Q: The target is a CRM domain-containing protein from Desulfobacteraceae: MILERENIVFLKGAQRKYLRGLAHNYNPAAFVGHKGITDSLINEINDALEACELIKVKFVDFKERKIKSMMALDIAEKTDSHLAGLIGHVAFYYRQHKDQGKRKIVLP

The starting nanobody, numbered sequentially, is: QVQLQESGGGLVQPGSSLRLSCAASGFDFDLFAMHWVRQAPGKGPEWVSSISPMGYKTNYATSVKGRFSISRDNPSKTLYLQMNSLRPEDSAVYYCAATQPDYNSSSDDVISYRGQGTQVTVSS

Predicted structure:
């Protein structure tokens, strides 16, 4: 069965790999603490994505991978961004700037 | 063992509504994007709609936009498709499908699981 490209909810594998490589040395733009996903956190992430298009968010105080995975997906959905990876405690988010003149990242 | 069980299909007249359900078990439903795909006799599979794991993002094929509504209930592991204003061209077997990307892989996402389908026939 072939899932058509325009209907895929997630980035392509090569795009995820490219984005993770590009962000290798980035510092986290935001931290998820024991309070979890708050409106303040979502606003902070939205601001960071608007400025940078590709960011890291670090989970603090979360040990269980399923909980982190669910939270990472929830953040992507609430910020209208793409989850490009979750390595250890660090999630990678990409959101292309709507203004073409402000776009800094060209996906492969 | 993974199961996706569609239900709610039937024979209806044009203009009618149907609500399809897909009961999921054997995998972490909350981590999967879910899809409806349909296949009419003699045609290839046609994507209908998708919904993100947490349910905040939905997308629809142009042919069904405004008439169909996808939803999910993660506590009950159930995917839905509300189909309104049905047309003869909507007649098909409807399948639910699940994808889970490997976020750390360079491989493209593929459908991990697909149900057996439920028949929808729209005929006067």
């Amino acid at each position: 069965m072939i899932l058509e490209r325009e209907n895929i909810v997630f980035l392509k594998g090569a795009q995820r790999k490219y984005l993770r490589g590009l962000a290798h040395n980035y510092n986290p733009a935001a931290f998820v603490g024991h309070k979890g996903i708050t409106d303040s956190l979502i606003n902070e992430i939205n601001d960071a994505l608007e400025a940078c298009e590709l960011i890291k968010v670090k989970f603090v105080d979360f040990k269980e991978r399923k909980i982190k995975s669910m939270m990472a997906l929830d953040i992507a959905e609430k910020t209208d961004s793409h989850l490009a990876g979750l390595i250890g405690h660090v999630a990678f988010y990409y959101r292309q700037h709507k203004d073409q003149g402000k776009r800094k990242i060209v996906l492969p | 063992q993974v199961q996706l069980q569609e239900s709610g299909g039937g024979l209806v007249q044009p203009g009618s509504s149907l609500r399809l359900s897909c009961a999921a078990s054997g995998f972490d439903f909350d981590l999967f994007a879910m899809h409806w795909v349909r296949q009419a006799p003699g045609k290839g599979p046609e994507w209908v709609s998708s919904i993100s794991p947490m349910g905040y993002k939905t997308n629809y094929a142009t042919s069904v936009k405004g008439r169909f509504s996808i939803s999910r209930d993660n506590p009950s592991k159930t995917l839905y498709l509300q189909m309104n204003s049905l047309r003869p061209e909507d007649s098909a077997v409807y399948y639910c499908a699940a994808t889970q990307p490997d976020y750390n892989s360079s491989s493209d996402d593929v459908i991990s699981y697909r149900g057996q389908g439920t028949q929808v026939t729209v005929s006067s």

A: All structures and outcomes here are computed predictions, not measurements.

Q: What do binder mutations Pro101→Tyr and Tyr103→Asp do in CDR3?

A: Pro101 has no stable contact, while Tyr103 rests against target Leu73, Leu83 and Gly85 and hydrogen-bonds through its backbone to Arg20. The pair scores about level with the parent sequence, which stays. Asp103 only grazes target Arg16, and binder Asn104 loses its hydrogen bonds. Tyr101 may compensate by meeting target Phe10 and Arg16 and bonding to the Ala84 and Gly85 backbone.

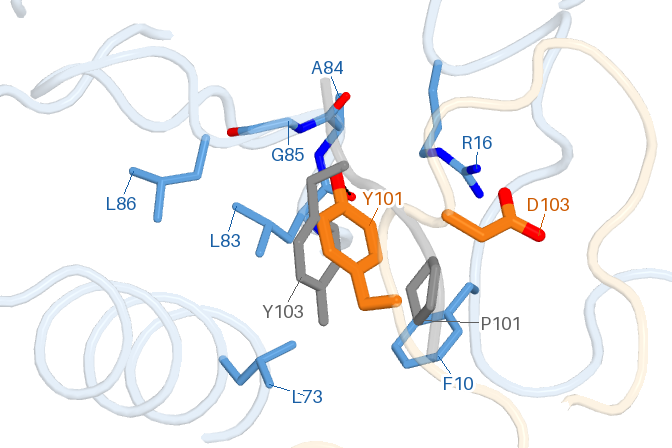
Pro101→Tyr and Tyr103→Asp near target Phe10, Arg16 and Gly85, with old side chains gray, new ones orange and target residues blue. Here and below, any dashes link polar atoms that lie close in one sampled model; the text counts only contacts that most of the models share.

Q: And Leu31→Tyr in CDR1?

A: Leu31 touches target Ser69 and Met70. Predicted affinity decreases. No reliable pose emerges, but the ring may be too bulky here.

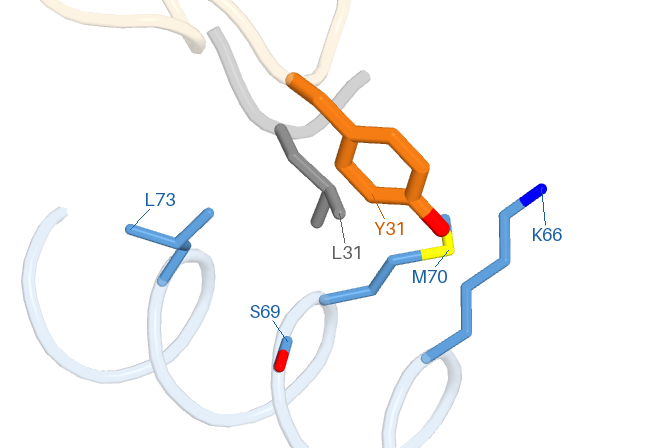
Leu31→Tyr near target Ser69 and Met70.

Q: What about Met54→Asn, Tyr103→Leu and Asp109→Tyr?

A: Besides Tyr103, this replaces CDR2's Met54, lying against target Asp74 and Glu77, and CDR3's Asp109, salt-bridged to target Arg16. It scores far below the parent sequence. Its placement is uncertain; lost packing and charge pairing could both contribute.

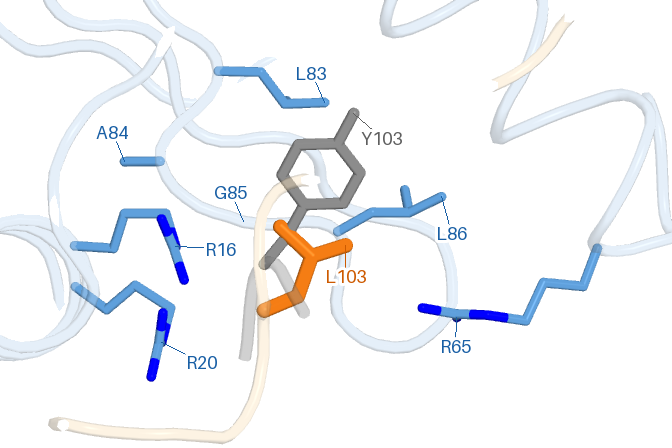
Tyr103→Leu near target Leu83 and Gly85.

Q: Pro53→Lys, Met54→Glu and Gly55→Asn, all in CDR2?

A: Pro53 contacts target Leu73, and the backbones of the other two bond to target Glu77. Predicted affinity decreases sharply. There is no dependable pose, though glutamate plausibly repels this acidic helix, and losing proline and glycine may reshape the turn.

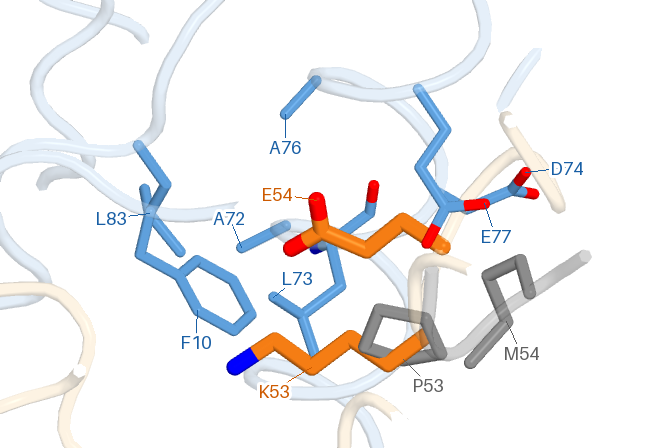
Pro53→Lys and Met54→Glu near target Leu73, Asp74 and Glu77.

Q: How does Pro53→Arg fare with Tyr103→Asn?

A: Both original residues touch target Leu73. The variant underperforms badly in silico and cannot be placed reliably. Polar replacements probably suit this hydrophobic patch poorly.

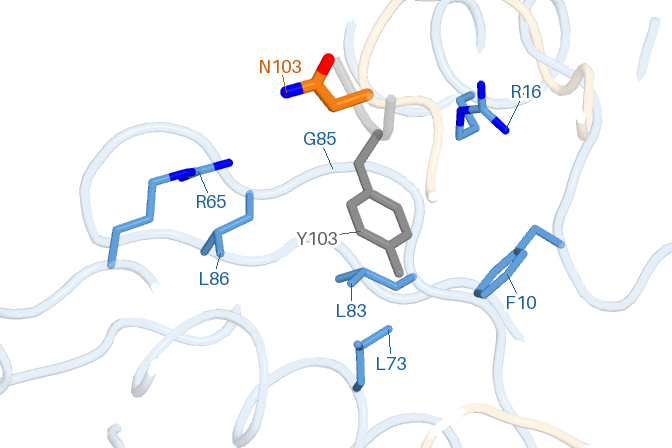
Tyr103→Asn near target Leu73 and Leu83.

Q: Ile111→Tyr in CDR3?

A: Ile111 sits against target Met1 and Leu3. Predicted affinity is essentially unchanged, so isoleucine stays. Tyrosine finds no lasting partner, suggesting those contacts matter little.

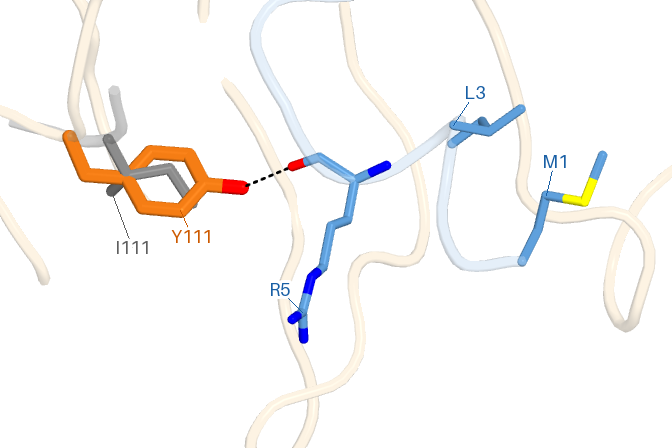
Ile111→Tyr near target Met1 and Leu3.

Q: What happens with Met54→Lys alone?

A: Met54 lies along target Asp74 and Glu77. This step scores far below the parent sequence, without a trustworthy pose. Despite the nearby acids, the site seems to prefer methionine's nonpolar packing to a positive charge.

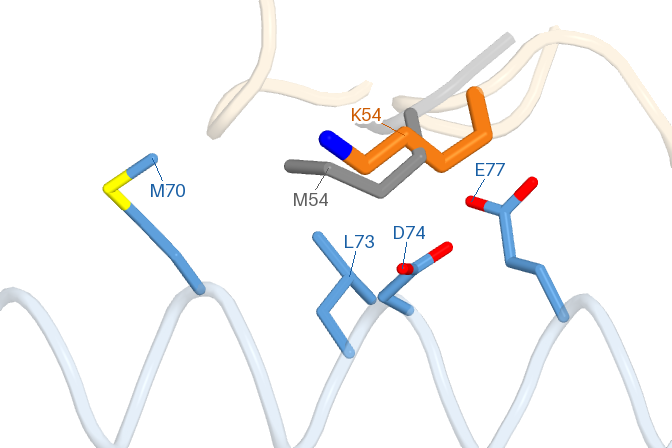
Met54→Lys near target Met70, Asp74 and Glu77.

Q: Tyr103→Pro with Asp108→Phe?

A: Tyr103 covers the target's Leu83 patch, while Asp108, also in CDR3, touches target Lys12 and bonds to the Gly13 backbone. The pair underperforms in silico. The pose is unresolved, and either lost interaction could be responsible.

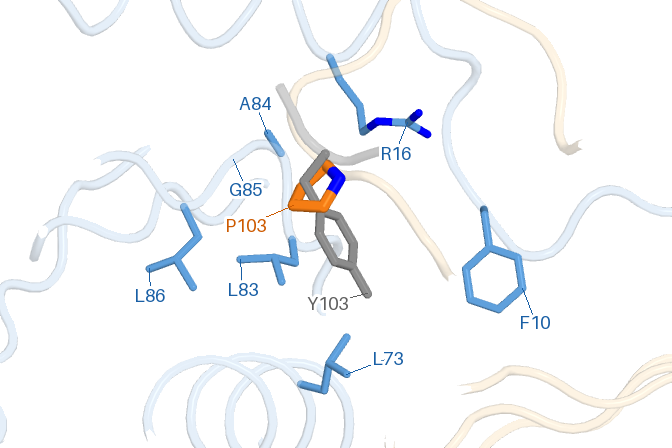
Tyr103→Pro near target Leu73, Leu83 and Gly85.

Q: And Tyr56→Met in CDR2?

A: Tyr56 leans on target Glu77 and Lys78, its backbone bonding to Glu77. Predicted affinity increases, and this becomes the parent sequence. Met56 keeps those contacts, while binder Met54 gains target Leu73 and binder Asp108 leaves target Lys12. A flexible side chain may let the loop settle more snugly.

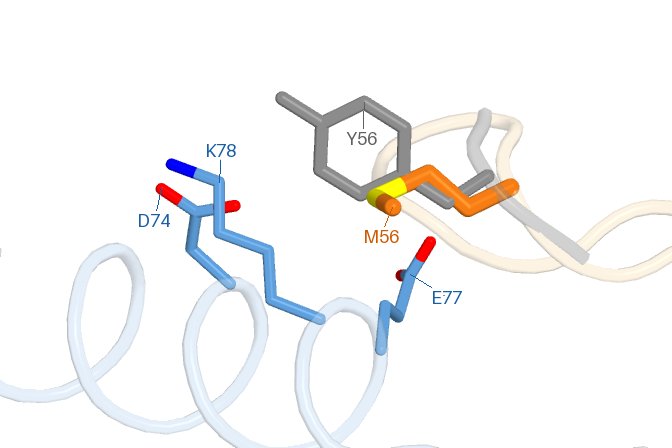
Tyr56→Met near target Glu77 and Lys78.

Q: What about Thr58→Lys in CDR2 with Gln100→Tyr in CDR3?

A: Neither original residue consistently reaches the target. The variant scores about the same and is set aside. The replacements make no stable contact either.

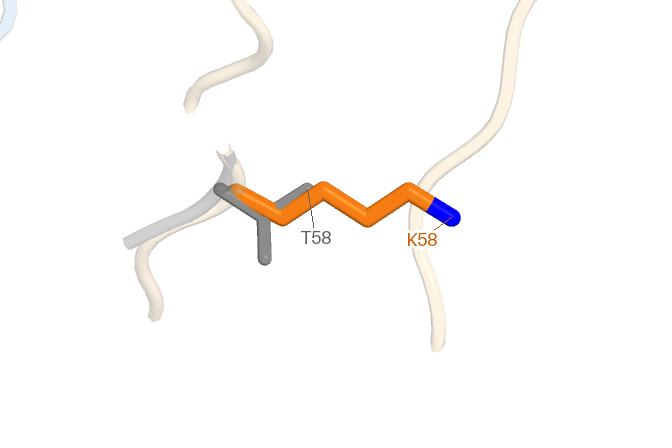
Thr58→Lys, with no target residue close enough to draw.

Q: Ser112→Glu in CDR3?

A: Ser112 has no regular target partner. Predicted affinity holds steady, so the parent sequence stands. Glutamate likewise stays unengaged.

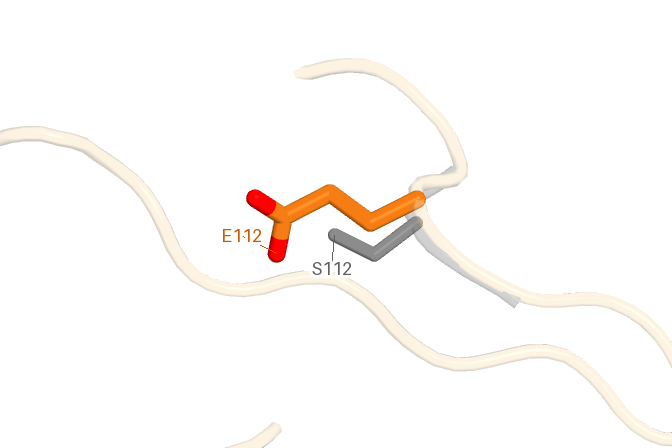
Ser112→Glu, with no target residue nearby.

Q: How about Gln100→Tyr, Asn104→Asp and Ser112→Glu together?

A: Of these CDR3 residues, only Asn104 engages the target, hydrogen-bonding with Arg20 and the Leu86 backbone. The variant far outperforms the parent sequence in silico and replaces it. Asp104 now forms a salt bridge with target Arg65, Tyr100 brushes target Ser69, and Glu112 skims target Met1 and Leu3. Elsewhere, binder Leu31 gains target Leu73. The new charge pair is a plausible explanation, since the other mutations appear in neutral steps, but no variant isolates Asp104.

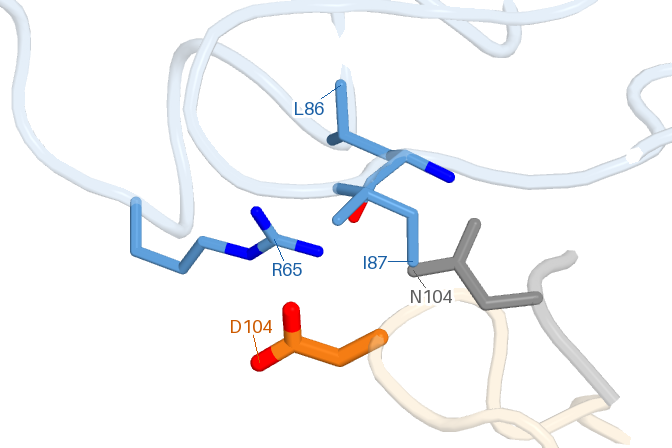
Asn104→Asp near target Arg65 and Leu86.

Q: Ser52→Asn in CDR2 with Ser106→Asp in CDR3?

A: Ser52 hydrogen-bonds to target Glu77; Ser106 only grazes target Lys17 and Arg20. Predicted affinity decreases steeply, leaving no credible pose. Asparagine may not fit where the small hydroxyl meets Glu77, although the mutations cannot be separated.

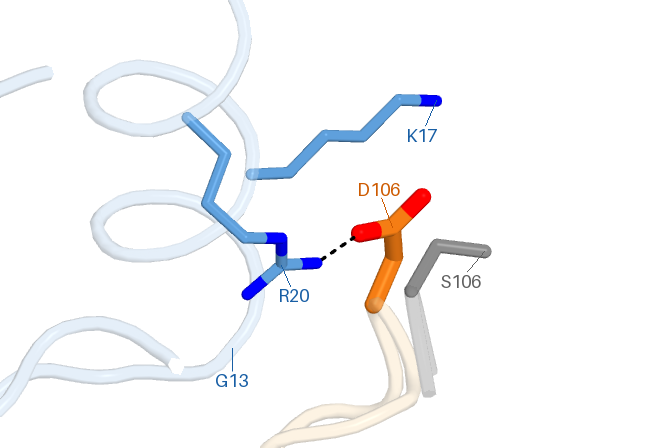
Ser106→Asp near target Lys17 and Arg20.

Q: What does Lys57→Arg do in CDR2?

A: Lys57 forms a salt bridge with target Asp80 and bonds to the Ser81 backbone. The variant scores on a par with the parent sequence, so lysine stays. Arginine preserves both interactions, suggesting either positive residue serves.

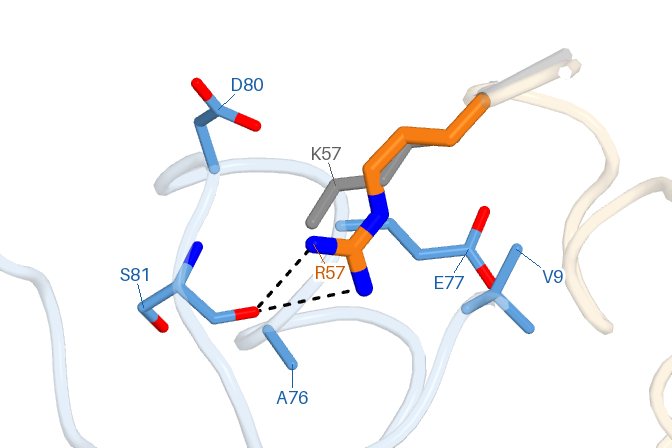
Lys57→Arg near target Asp80 and Ser81.

Q: Asp28→Lys, Ser52→Pro and Ser106→Thr?

A: CDR1's Asp28 pairs with target Lys66, Ser52 bonds to target Glu77, and Ser106 is peripheral. This step underperforms heavily in silico. Lys28 and Thr106 lack stable contacts, and Pro52 touches Glu77 without the hydrogen bond. Charge reversal and the missing hydroxyl probably both hurt.

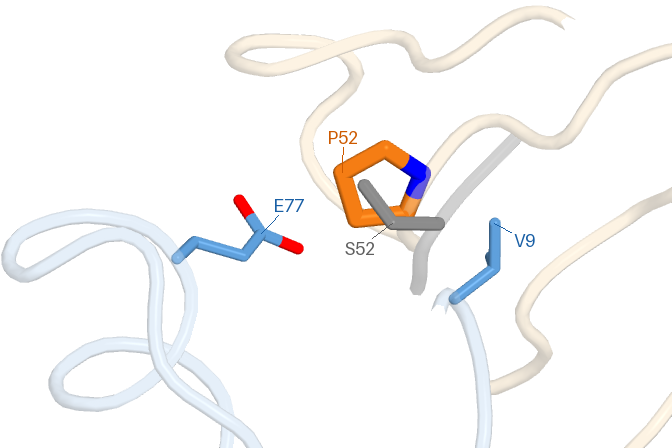
Ser52→Pro near target Val9 and Glu77.

Q: And Ser106→Pro with Ser107→Asp?

A: These CDR3 serines lightly brush target Arg16, Lys17 and Arg20. The pair scores above the parent sequence and is carried forward. Neither new residue holds a contact, but binder Ala33 and Pro53 regain target Phe10. Binder Tyr103 trades packing against target Arg16 and Leu73 for a bond to the Leu83 backbone, and binder Lys57 loses its bond to target Ser81. The benefit may be indirect, from a stiffer, more acidic loop beside a basic helix.

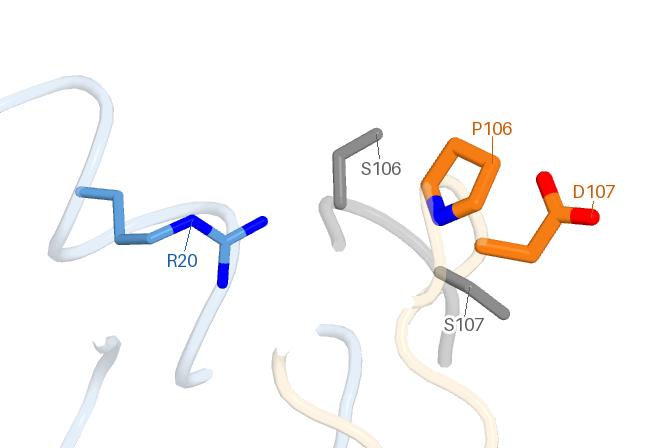
Ser106→Pro and Ser107→Asp near target Arg20.

Q: What about Pro53→Leu?

A: Pro53 nestles against target Phe10 and Leu73. Predicted affinity decreases greatly, with no convincing pose. Since even a hydrophobic replacement fares poorly, proline's compact, rigid shape probably matters.

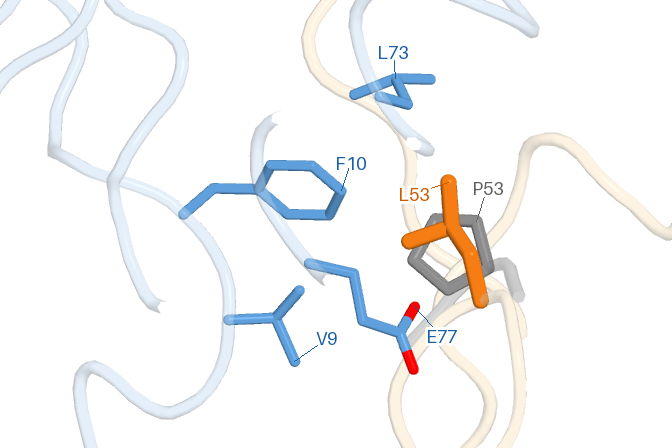
Pro53→Leu near target Phe10 and Leu73.

Q: Which design comes out best overall?

A: The one carrying Tyr56→Met, Gln100→Tyr, Asn104→Asp, Ser106→Pro, Ser107→Asp and Ser112→Glu scores far above the start, with a confidently predicted interface: QVQLQESGGGLVQPGSSLRLSCAASGFDFDLFAMHWVRQAPGKGPEWVSSISPMGMKTNYATSVKGRFSISRDNPSKTLYLQMNSLRPEDSAVYYCAATYPDYDSPDDDVIEYRGQGTQVTVSS

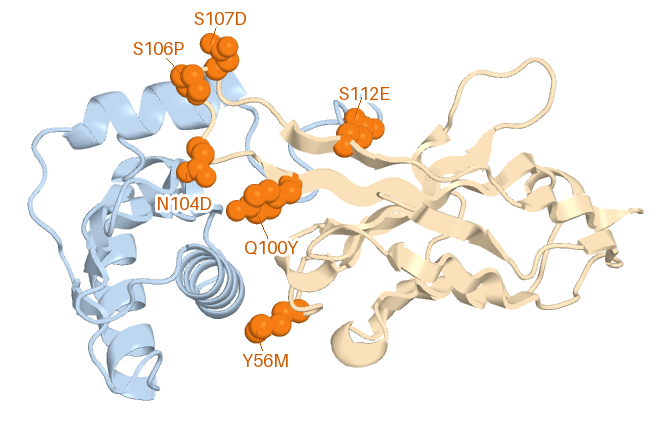
The final complex, with the target pale blue, the binder pale orange and mutated side chains as orange spheres.

Q: What does this target want from a binder?

A: The predictions favor a CDR2 that grips target Glu77 through Ser52's hydroxyl and the backbone of residues 54 to 56, with proline at 53 and methionines at 54 and 56. They favor nonpolar cover too: binder Leu31 on target Met70 and Leu73, binder Ala33, Pro53 and Pro101 around target Phe10, and binder Tyr103 along the target's Leu83 to Gly85 strand.

Around these, they favor complementary charges, with binder Asp28 facing target Lys66, Asp104 facing target Arg65, Asp108 facing target Arg16 and Arg20, and lysine or arginine at 57 facing target Asp80.

They disfavor tyrosine at binder position 31, lysine at 54 and replacing Pro53. Changing Asp28, Ser52 or Tyr103 also looks risky, though that evidence comes only from combined mutations, and losing Tyr103 is tolerated alongside Tyr101.